Engineer: The target is a DNA topoisomerase (ATP-hydrolyzing), possibly just one domain of it: MIQLFVAHRHEVLIRKTKYELQQAEKRAHILEGLIIALNNLDAVIELIRGSRTPEDARNGLINNFNLSEIQAKAILDLRLQKLTGLEMDKN

The starting binder is a nanobody: QVQLQESGGGLEQPGGSLRLSCATSGVTGDIDAMGWYRQAPGKQRELVATFLSDGRTNYADFVEGRFTISRDNAKNTVYLQMNGLRPEDTAVYYCHALLLDEEHEDYDLYWGQGTQVTVSS

Backbone model:
Amino acid sequence: MIQLFVAHRHEVLIRKTKYELQQAEKRAHILEGLIIALNNLDAVIELIRGSRTPEDARNGLINNFNLSEIQAKAILDLRLQKLTGLEMDKN
Amino acid sequence: QVQLQESGGGLEQPGGSLRLSCATSGVTGDIDAMGWYRQAPGKQRELVATFLSDGRTNYADFVEGRFTISRDNAKNTVYLQMNGLRPEDTAVYYCHALLLDEEHEDYDLYWGQGTQVTVSS
């Protein structure tokens, strides 16, 4: 009884920890892509403005900056409208 | 409301040092990255340094080991120690912060008002 209860709790803890690690890795991967965009901010804005569709912008970001699809999506969803103290081009 | 406030700018001689600070207020969630941009008159903005929430740092190539970014974990305050200043470092320095909007699972980029750094010959 005690060994079975401990084994069940161990299995549940392992599954939760693996999920949390996967979410942290995904967040870190997305953040790496956002940092690439910040390093090339004006070029990224120009590419997005020059694209005819969201799909063209996504593919351009992937190809020109060596980004994954998830990273390119995060850049397109980035909200610059919450800027304080600095006027920037809307995107 | 999130606000970023820079301080520590000023006039310095070549080879001198300055320490910039950026304080945050109104933050209710995690800040995933903080850092510094700079913009000289007539030039494009350029990233200077970034401090990630996991402790990793990134620097632009032009920094060449002269600047150090650091963070006070307790205050969500980021610093830029600028050593070996050169006339080409003259610019307005802007703090920025990248925050995850947990409700929409999107990132928001916030900027401060800037602090002037002038390095005279």

Where do they meet?

Analyst: On a helical stretch of the target, from Arg27 to Asp42, and a loop running roughly from its Leu78 to Leu86. The binder uses all three CDR loops and some framework, numbered sequentially here rather than by an antibody scheme. All structures and outcomes we discuss are computed, not measured.

Engineer: The first trial is Tyr110Glu in CDR3, where the tyrosine rests against the target's Lys82. Does it strengthen the binder's hold?

Analyst: No, predicted binding stays roughly where it was. Glutamate forms a salt bridge with Lys82, but the binder's Asp101 loses one with the target's Arg79, so the changes may cancel. The starting design remains the parent sequence.

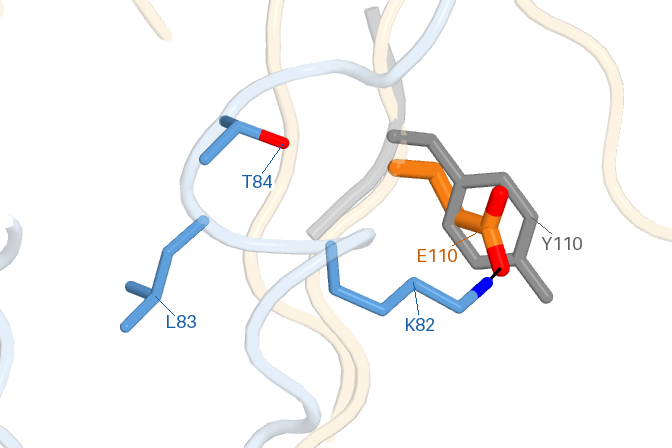
Tyr110Glu near target Lys82, with the old side chain gray, the new one orange and target residues blue. Each close-up shows one of several predicted models, with close polar atoms joined by dashes; the discussion ignores those that don't recur across predictions.

Engineer: In CDR2, Arg56 pairs with the target's Glu32 and Asn58 grazes its Ile35. Does Arg56Asn/Asn58Met leave binding unchanged?

Analyst: Yes, essentially unchanged in the prediction, so neither is kept. Asn56 has no lasting contact, while methionine packs on Ile35. Hydrophobic contact may make up for the lost salt bridge.

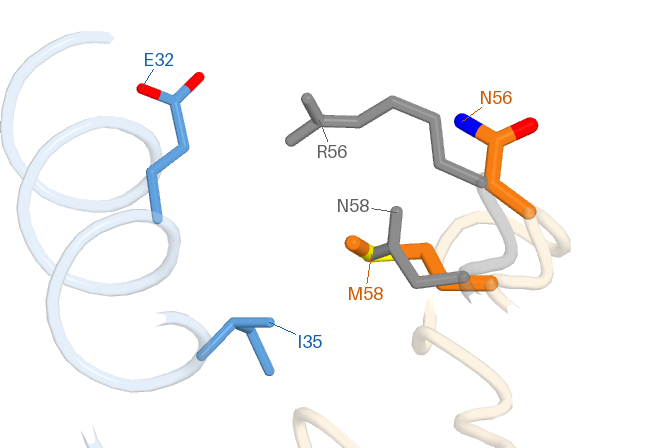
Arg56Asn/Asn58Met with target Glu32 and Ile35.

Engineer: Asp108 in CDR3 forms salt bridges with the target's Arg79 and Lys82. Is Asp108Glu predicted to improve on the parent sequence?

Analyst: No, it is roughly equal and isn't adopted. The longer acid still pairs with Arg79, but gives up Lys82 and lies against the target's Gln81, apparently an even exchange.

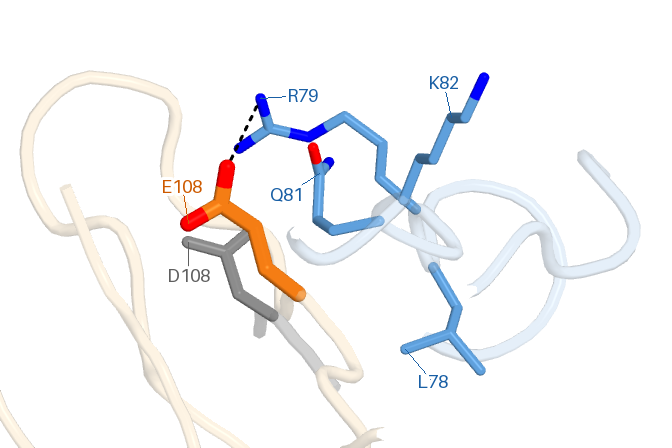
Asp108Glu with target Arg79, Gln81 and Lys82.

Engineer: How would binding shift with Leu100Tyr/Asp108Ser? Leu100, also in CDR3, only brushes the target's Arg27, and Asp108 has those two salt bridges.

Analyst: It is predicted to strengthen, and this becomes the parent sequence. Tyr100 packs against Arg27, while Ser108 makes only glancing contact with the target's loop. An aromatic face suits arginine's flat charged group, but either mutation could be responsible.

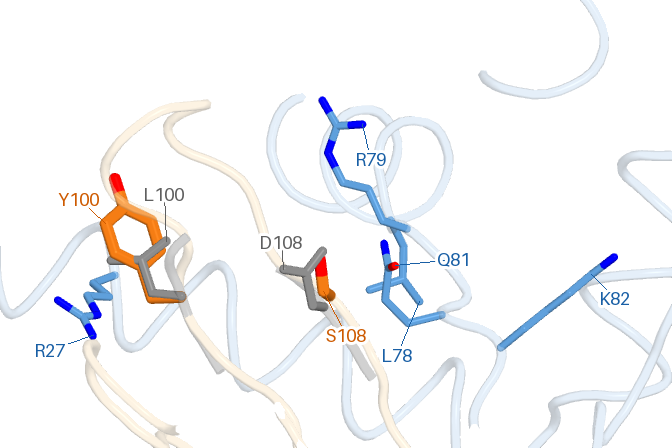
Leu100Tyr/Asp108Ser with target Arg27, Arg79 and Lys82.

Engineer: Tyr110 now lies against the target's Gln81 and Leu83. Assess whether Tyr110His damages binding.

Analyst: It doesn't; modelled binding is stable. The smaller ring keeps Gln81 and loses Leu83, suggesting that the latter contact adds little. The parent sequence stands.

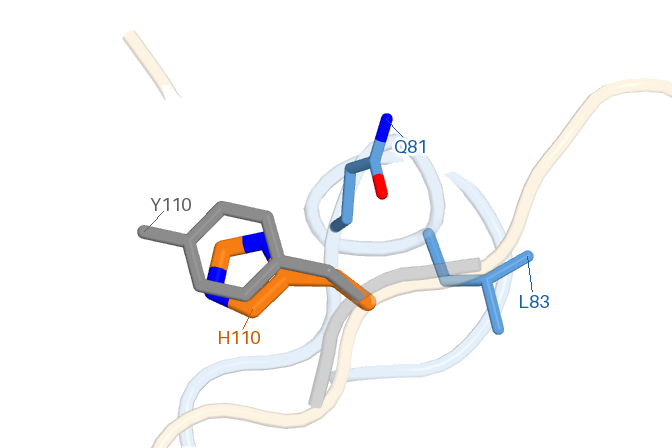
Tyr110His with target Gln81 and Leu83.

Engineer: His104 in CDR3 leans on the target's Arg79. Does His104Phe tighten the hold?

Analyst: No, predicted binding stays about level, and histidine remains. Phenylalanine could stack on an arginine, but here it hardly reaches Arg79.

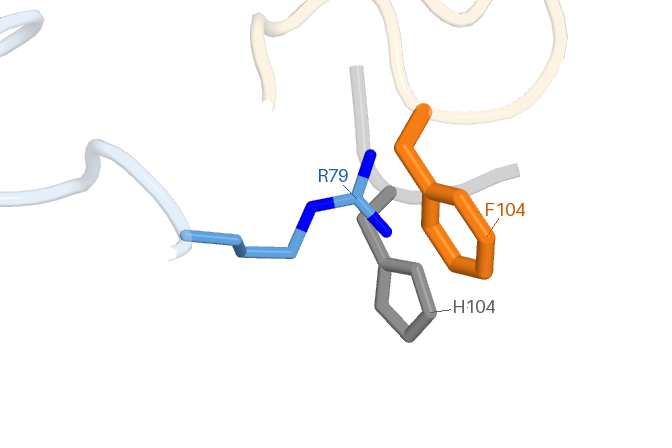
His104Phe beside target Arg79.

Engineer: Does His104Asn, replacing that same ring on Arg79 with a small amide, leave binding unchanged?

Analyst: Yes, the prediction is much the same, and so we keep the parent sequence. Asparagine makes no consistent contact with the target, so position 104 probably contributes little.

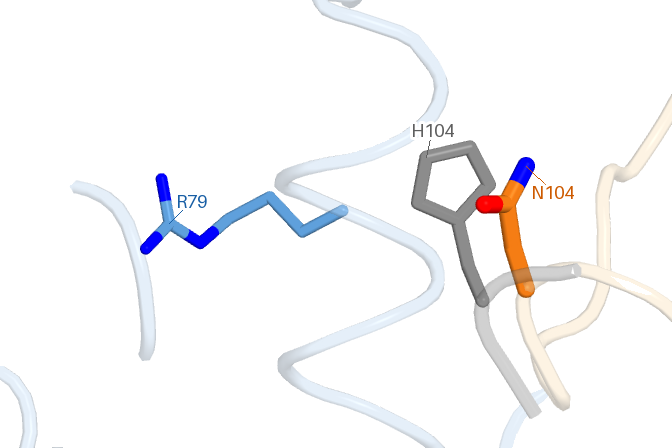
His104Asn beside target Arg79.

Engineer: Leu52 in CDR2 touches the target's Ile35. Tyr107 in CDR3 packs on its Ile30 and Leu34, with a backbone hydrogen bond to its Arg79. Is Leu52Ile/Tyr107Val an improvement?

Analyst: No, it is a predicted step backward, and both are dropped. Ile52 still meets Ile35. Val107 touches the target's Leu34 and Leu78 but loses Ile30 and the backbone bond. That makes valine the likelier cause, though the pair isn't separated.

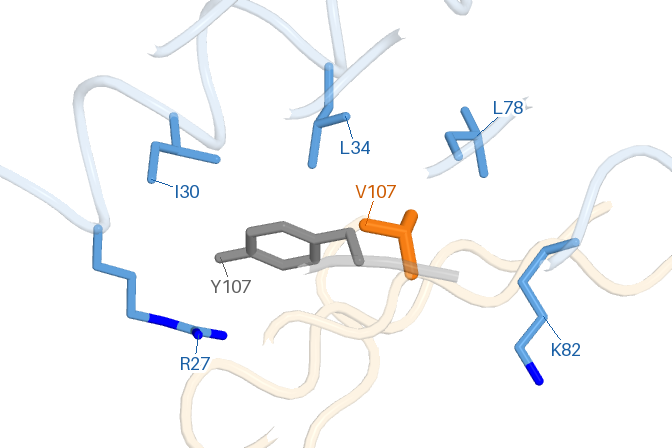
Tyr107Val, one of the two mutations, with target Ile30, Leu34 and Leu78.

Engineer: What would Tyr100Glu/Tyr107Asp do to binding? It replaces the ring on the target's Arg27 and the ring on its Ile30 and Leu34.

Analyst: Binding would likely weaken, by the prediction, so both tyrosines stay. Glu100 gains a salt bridge with Arg27, and Asp107 keeps the backbone bond and Leu34 but loses Ile30. Placing a charge against that hydrophobic patch may cost more than the bridge returns.

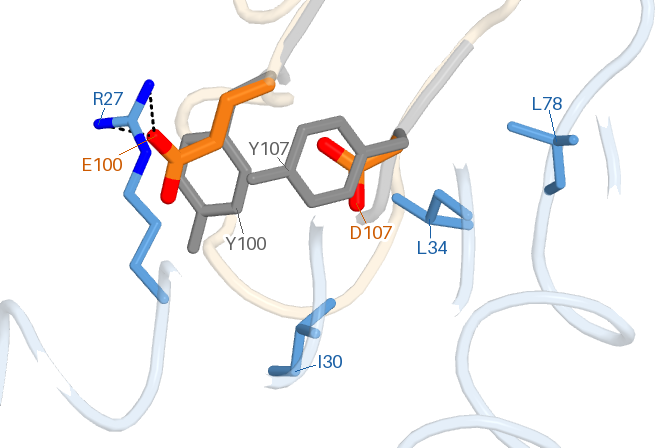
Tyr100Glu/Tyr107Asp with target Arg27, Ile30 and Leu34.

Engineer: Leu109 in CDR3 packs on the target's Leu38 and Leu80, and its backbone bonds to the target's Arg79 and Gln81. Assess whether Leu109Ile harms binding.

Analyst: It doesn't; computed binding holds steady, and leucine stays. Isoleucine keeps Leu38 and trades Leu80 for the target's Leu78, so a similar hydrophobic side chain seems acceptable. The backbone bonds vanish, and the contacts don't explain why that costs so little.

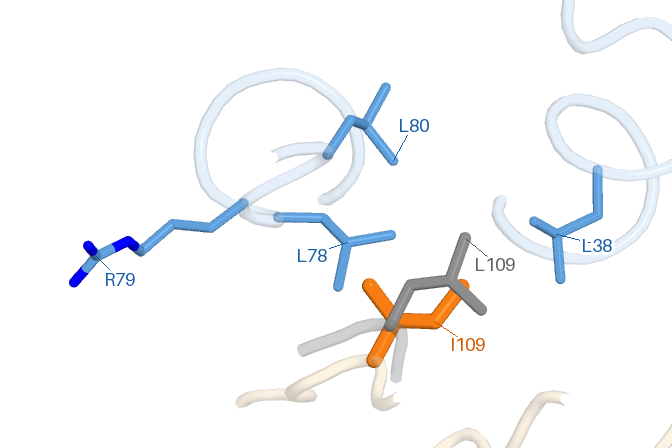
Leu109Ile with target Leu38, Leu78 and Leu80.

Engineer: Leu98 in CDR3 sits against the target's Leu34. Does Leu98Val strengthen binding?

Analyst: No, predicted binding gets weaker, and it is discarded. Valine only skims the target's Leu34 and Leu38. Being a carbon shorter, it probably leaves this hydrophobic surface poorly covered.

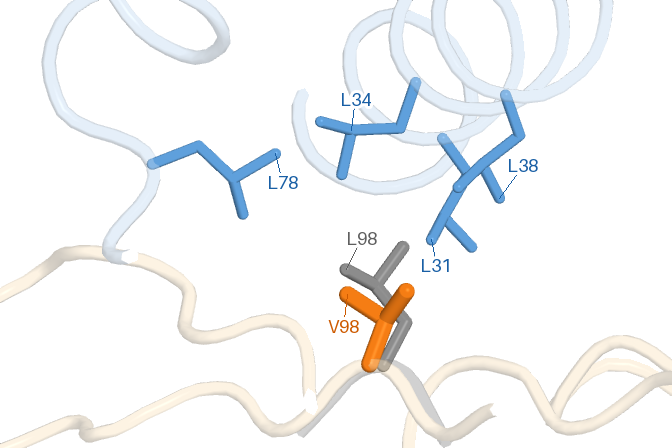
Leu98Val with target Leu34 and Leu38.

Engineer: Tyr100Arg/Tyr107Ser again replaces the rings on the target's Arg27 and on its Ile30 and Leu34. Does it leave binding unchanged?

Analyst: Yes, about unchanged in the model, and it isn't carried forward. Arg100 puts a like charge near Arg27, whose salt bridges with the binder's Asp30 and Asp32 disappear. Ser107 keeps only the backbone bond. The binder's Trp111 gains contacts with the target's Gln81 and Lys82, which may compensate, but the tie is not well explained.

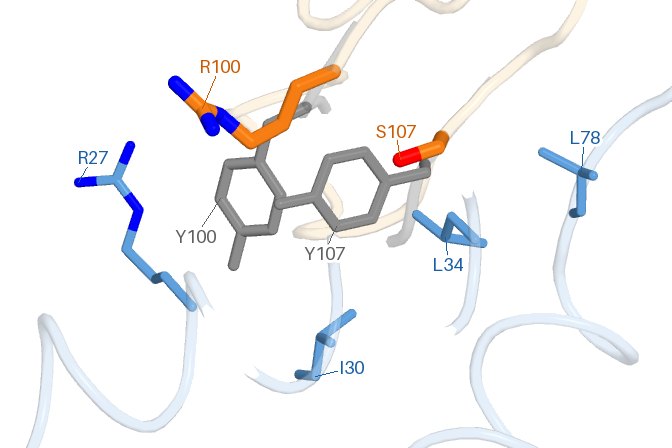
Tyr100Arg/Tyr107Ser with target Arg27, Ile30 and Leu34.

Engineer: Is Tyr110Trp, enlarging the ring on the target's Gln81 and Leu83, predicted to beat the parent sequence?

Analyst: No, they are roughly equal, so tyrosine remains. Tryptophan packs only on Gln81. With glutamate and histidine also neutral, position 110 looks permissive.

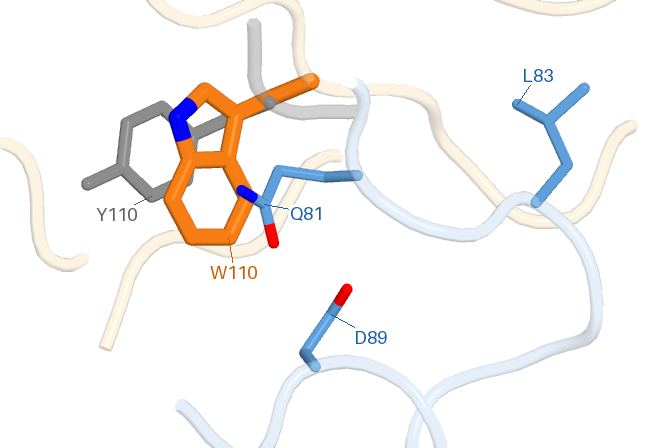
Tyr110Trp with target Gln81 and Leu83.

Engineer: How would binding shift with Tyr107Leu alone, where the tyrosine covers the target's Ile30 and Leu34 and bonds to its Arg79 backbone?

Analyst: It is predicted to weaken sharply, and the mutation is rejected. The model cannot place this binder reliably, so there are no contacts to interpret. Hydrophobicity alone seems insufficient here, though why leucine fares so much worse than the serine-containing pair is unclear.

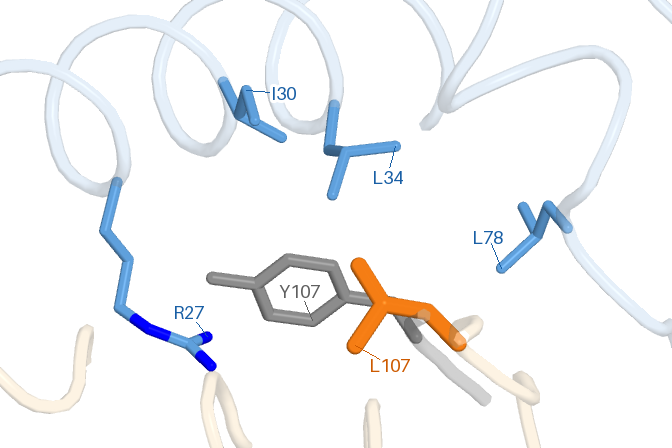
Tyr107Leu with target Ile30 and Leu34.

Engineer: Assess whether Tyr107Trp, replacing that same ring on Ile30 and Leu34, damages binding.

Analyst: It doesn't; predicted binding improves, giving a new parent sequence. Tryptophan keeps both contacts and the backbone bond, and also reaches the target's Arg27. Its broad double ring plausibly covers the hydrophobic patch and the arginine at once.

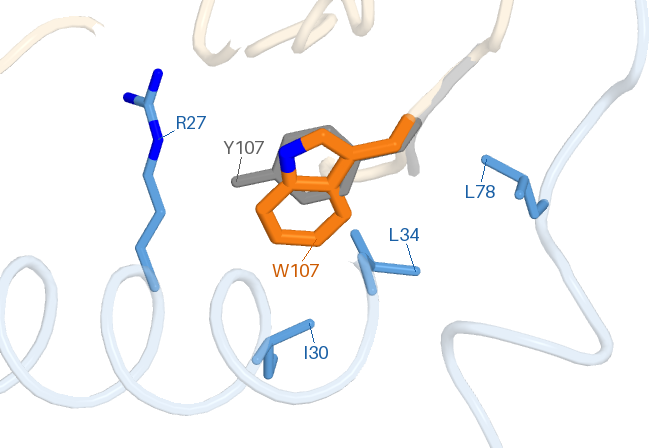
Tyr107Trp with target Arg27, Ile30 and Leu34.

Engineer: Asn58 in CDR2 now just grazes the target's Asn39. Does Asn58Gln strengthen the hold?

Analyst: No, modelled binding stays about where it was, and asparagine is retained. The longer amide only brushes the target's Ile35 and Asn39, probably too lightly to matter.

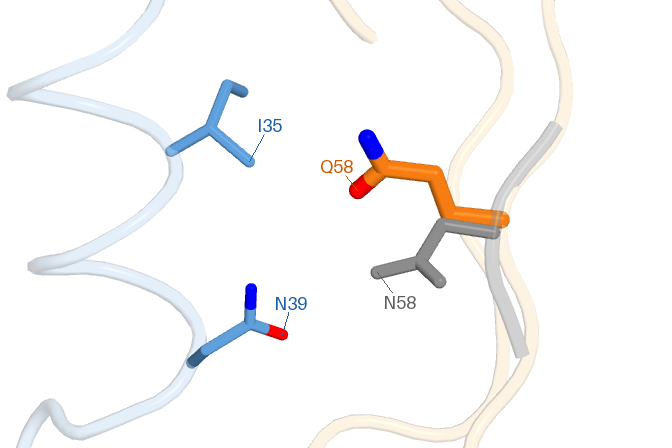
Asn58Gln with target Ile35 and Asn39.

Engineer: Trp107 spans the target's Arg27, Ile30 and Leu34 and has the backbone bond to its Arg79. Does Trp107Phe leave binding unchanged?

Analyst: No, predicted binding goes down, so tryptophan stays. Phenylalanine touches the same side chains plus the target's Leu31, but the backbone bond goes, as does the salt bridge from the binder's Asp30 to Arg27. The smaller ring may seat the loop differently, so touching more residues need not mean a better fit.

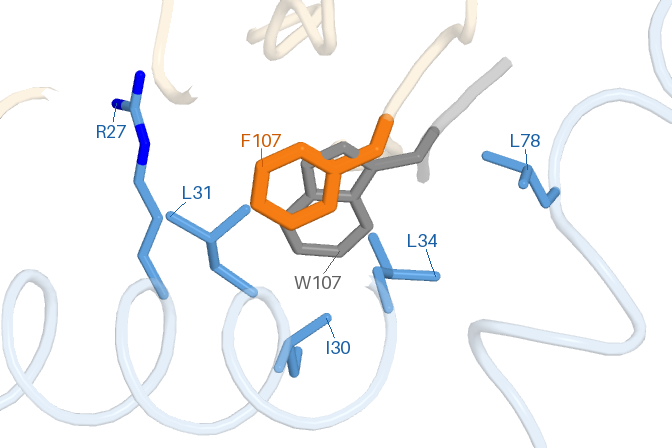
Trp107Phe with target Arg27, Ile30, Leu31 and Leu34.

Engineer: Asp30 in CDR1 forms that salt bridge with the target's Arg27. Is Asp30Arg an improvement on the parent sequence?

Analyst: No, the prediction is a step backward, and aspartate remains. Arg30 brings positive charge next to Arg27, and the binder's Asp32 loses its bridge too. Swapping attraction for repulsion is the likely cause.

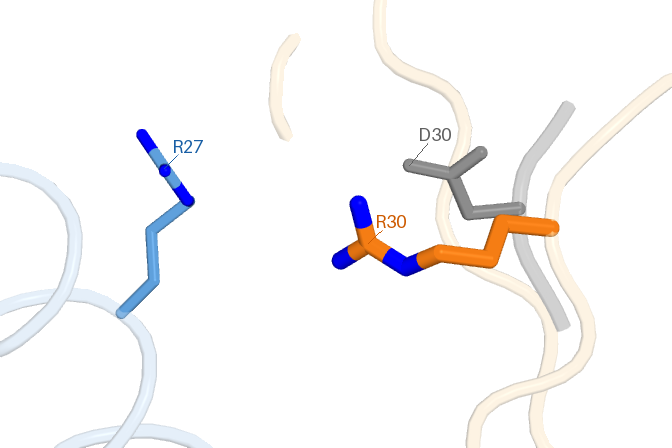
Asp30Arg beside target Arg27.

Engineer: How would binding shift if the binder took on Leu52Val, shortening the CDR2 side chain that rests on the target's Ile35?

Analyst: It is predicted to strengthen, and the mutation is kept. Valine still packs on Ile35. Meanwhile the binder's Thr50 gains a hydrogen bond to the target's Asn39, its Tyr37 gains one to the target's Leu41 backbone, and its Arg56 regains the bridge to the target's Glu32. A few packing contacts are lost, but the shorter side chain may let this face settle more favorably.

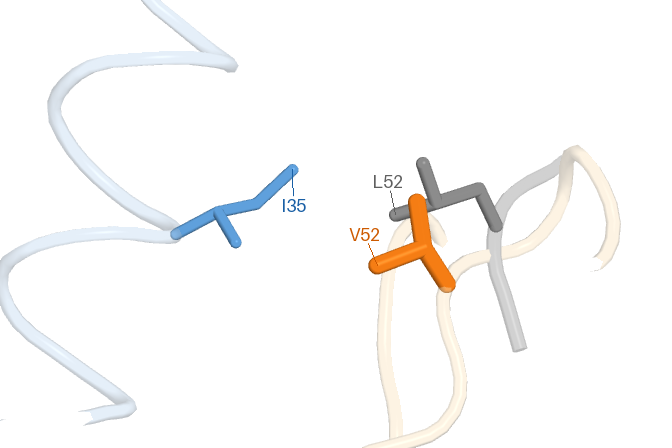
Leu52Val against target Ile35.

Engineer: Which design comes out best overall?

Analyst: The one carrying Leu52Val/Leu100Tyr/Tyr107Trp/Asp108Ser: QVQLQESGGGLEQPGGSLRLSCATSGVTGDIDAMGWYRQAPGKQRELVATFVSDGRTNYADFVEGRFTISRDNAKNTVYLQMNGLRPEDTAVYYCHALLYDEEHEDWSLYWGQGTQVTVSS

It is predicted to bind far better than the starting design, though confidence in its modelled interface is only moderate.

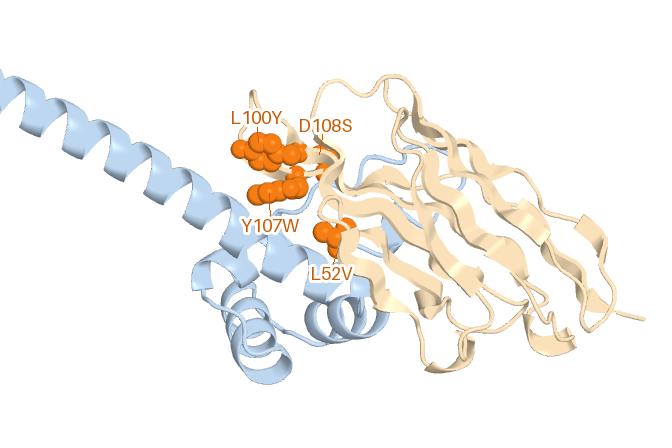
The final complex, with the target pale blue, the binder pale orange and side chains that differ from the start as orange spheres.

Engineer: So what does this target want from a binder?

Analyst: The predictions favor well-fitted cover for the hydrophobic face of its helix. That means tryptophan at binder position 107 over the target's Ile30, Leu34 and Arg27, leucine at 98 on its Leu34 and Leu38, a compact valine at 52 on its Ile35, and leucine or isoleucine at 109 between helix and loop. The binder's framework Tyr37, Tyr94 and Trp111 extend that cover to the target's Leu41 and Leu86, though no trial varies them.

Around the target's Arg27, they favor acids, as at binder positions 30 and 32. Tyrosine at 100 sits there too, but its gain is shared with serine at 108. Binder positions 58, 104 and 110 tolerate the substitutions tried, and adding a salt bridge does not guarantee a gain. The changes they disfavor are a positive charge at 30, a shorter side chain at 98, and leucine or phenylalanine at 107, with valine and aspartate there also suspect.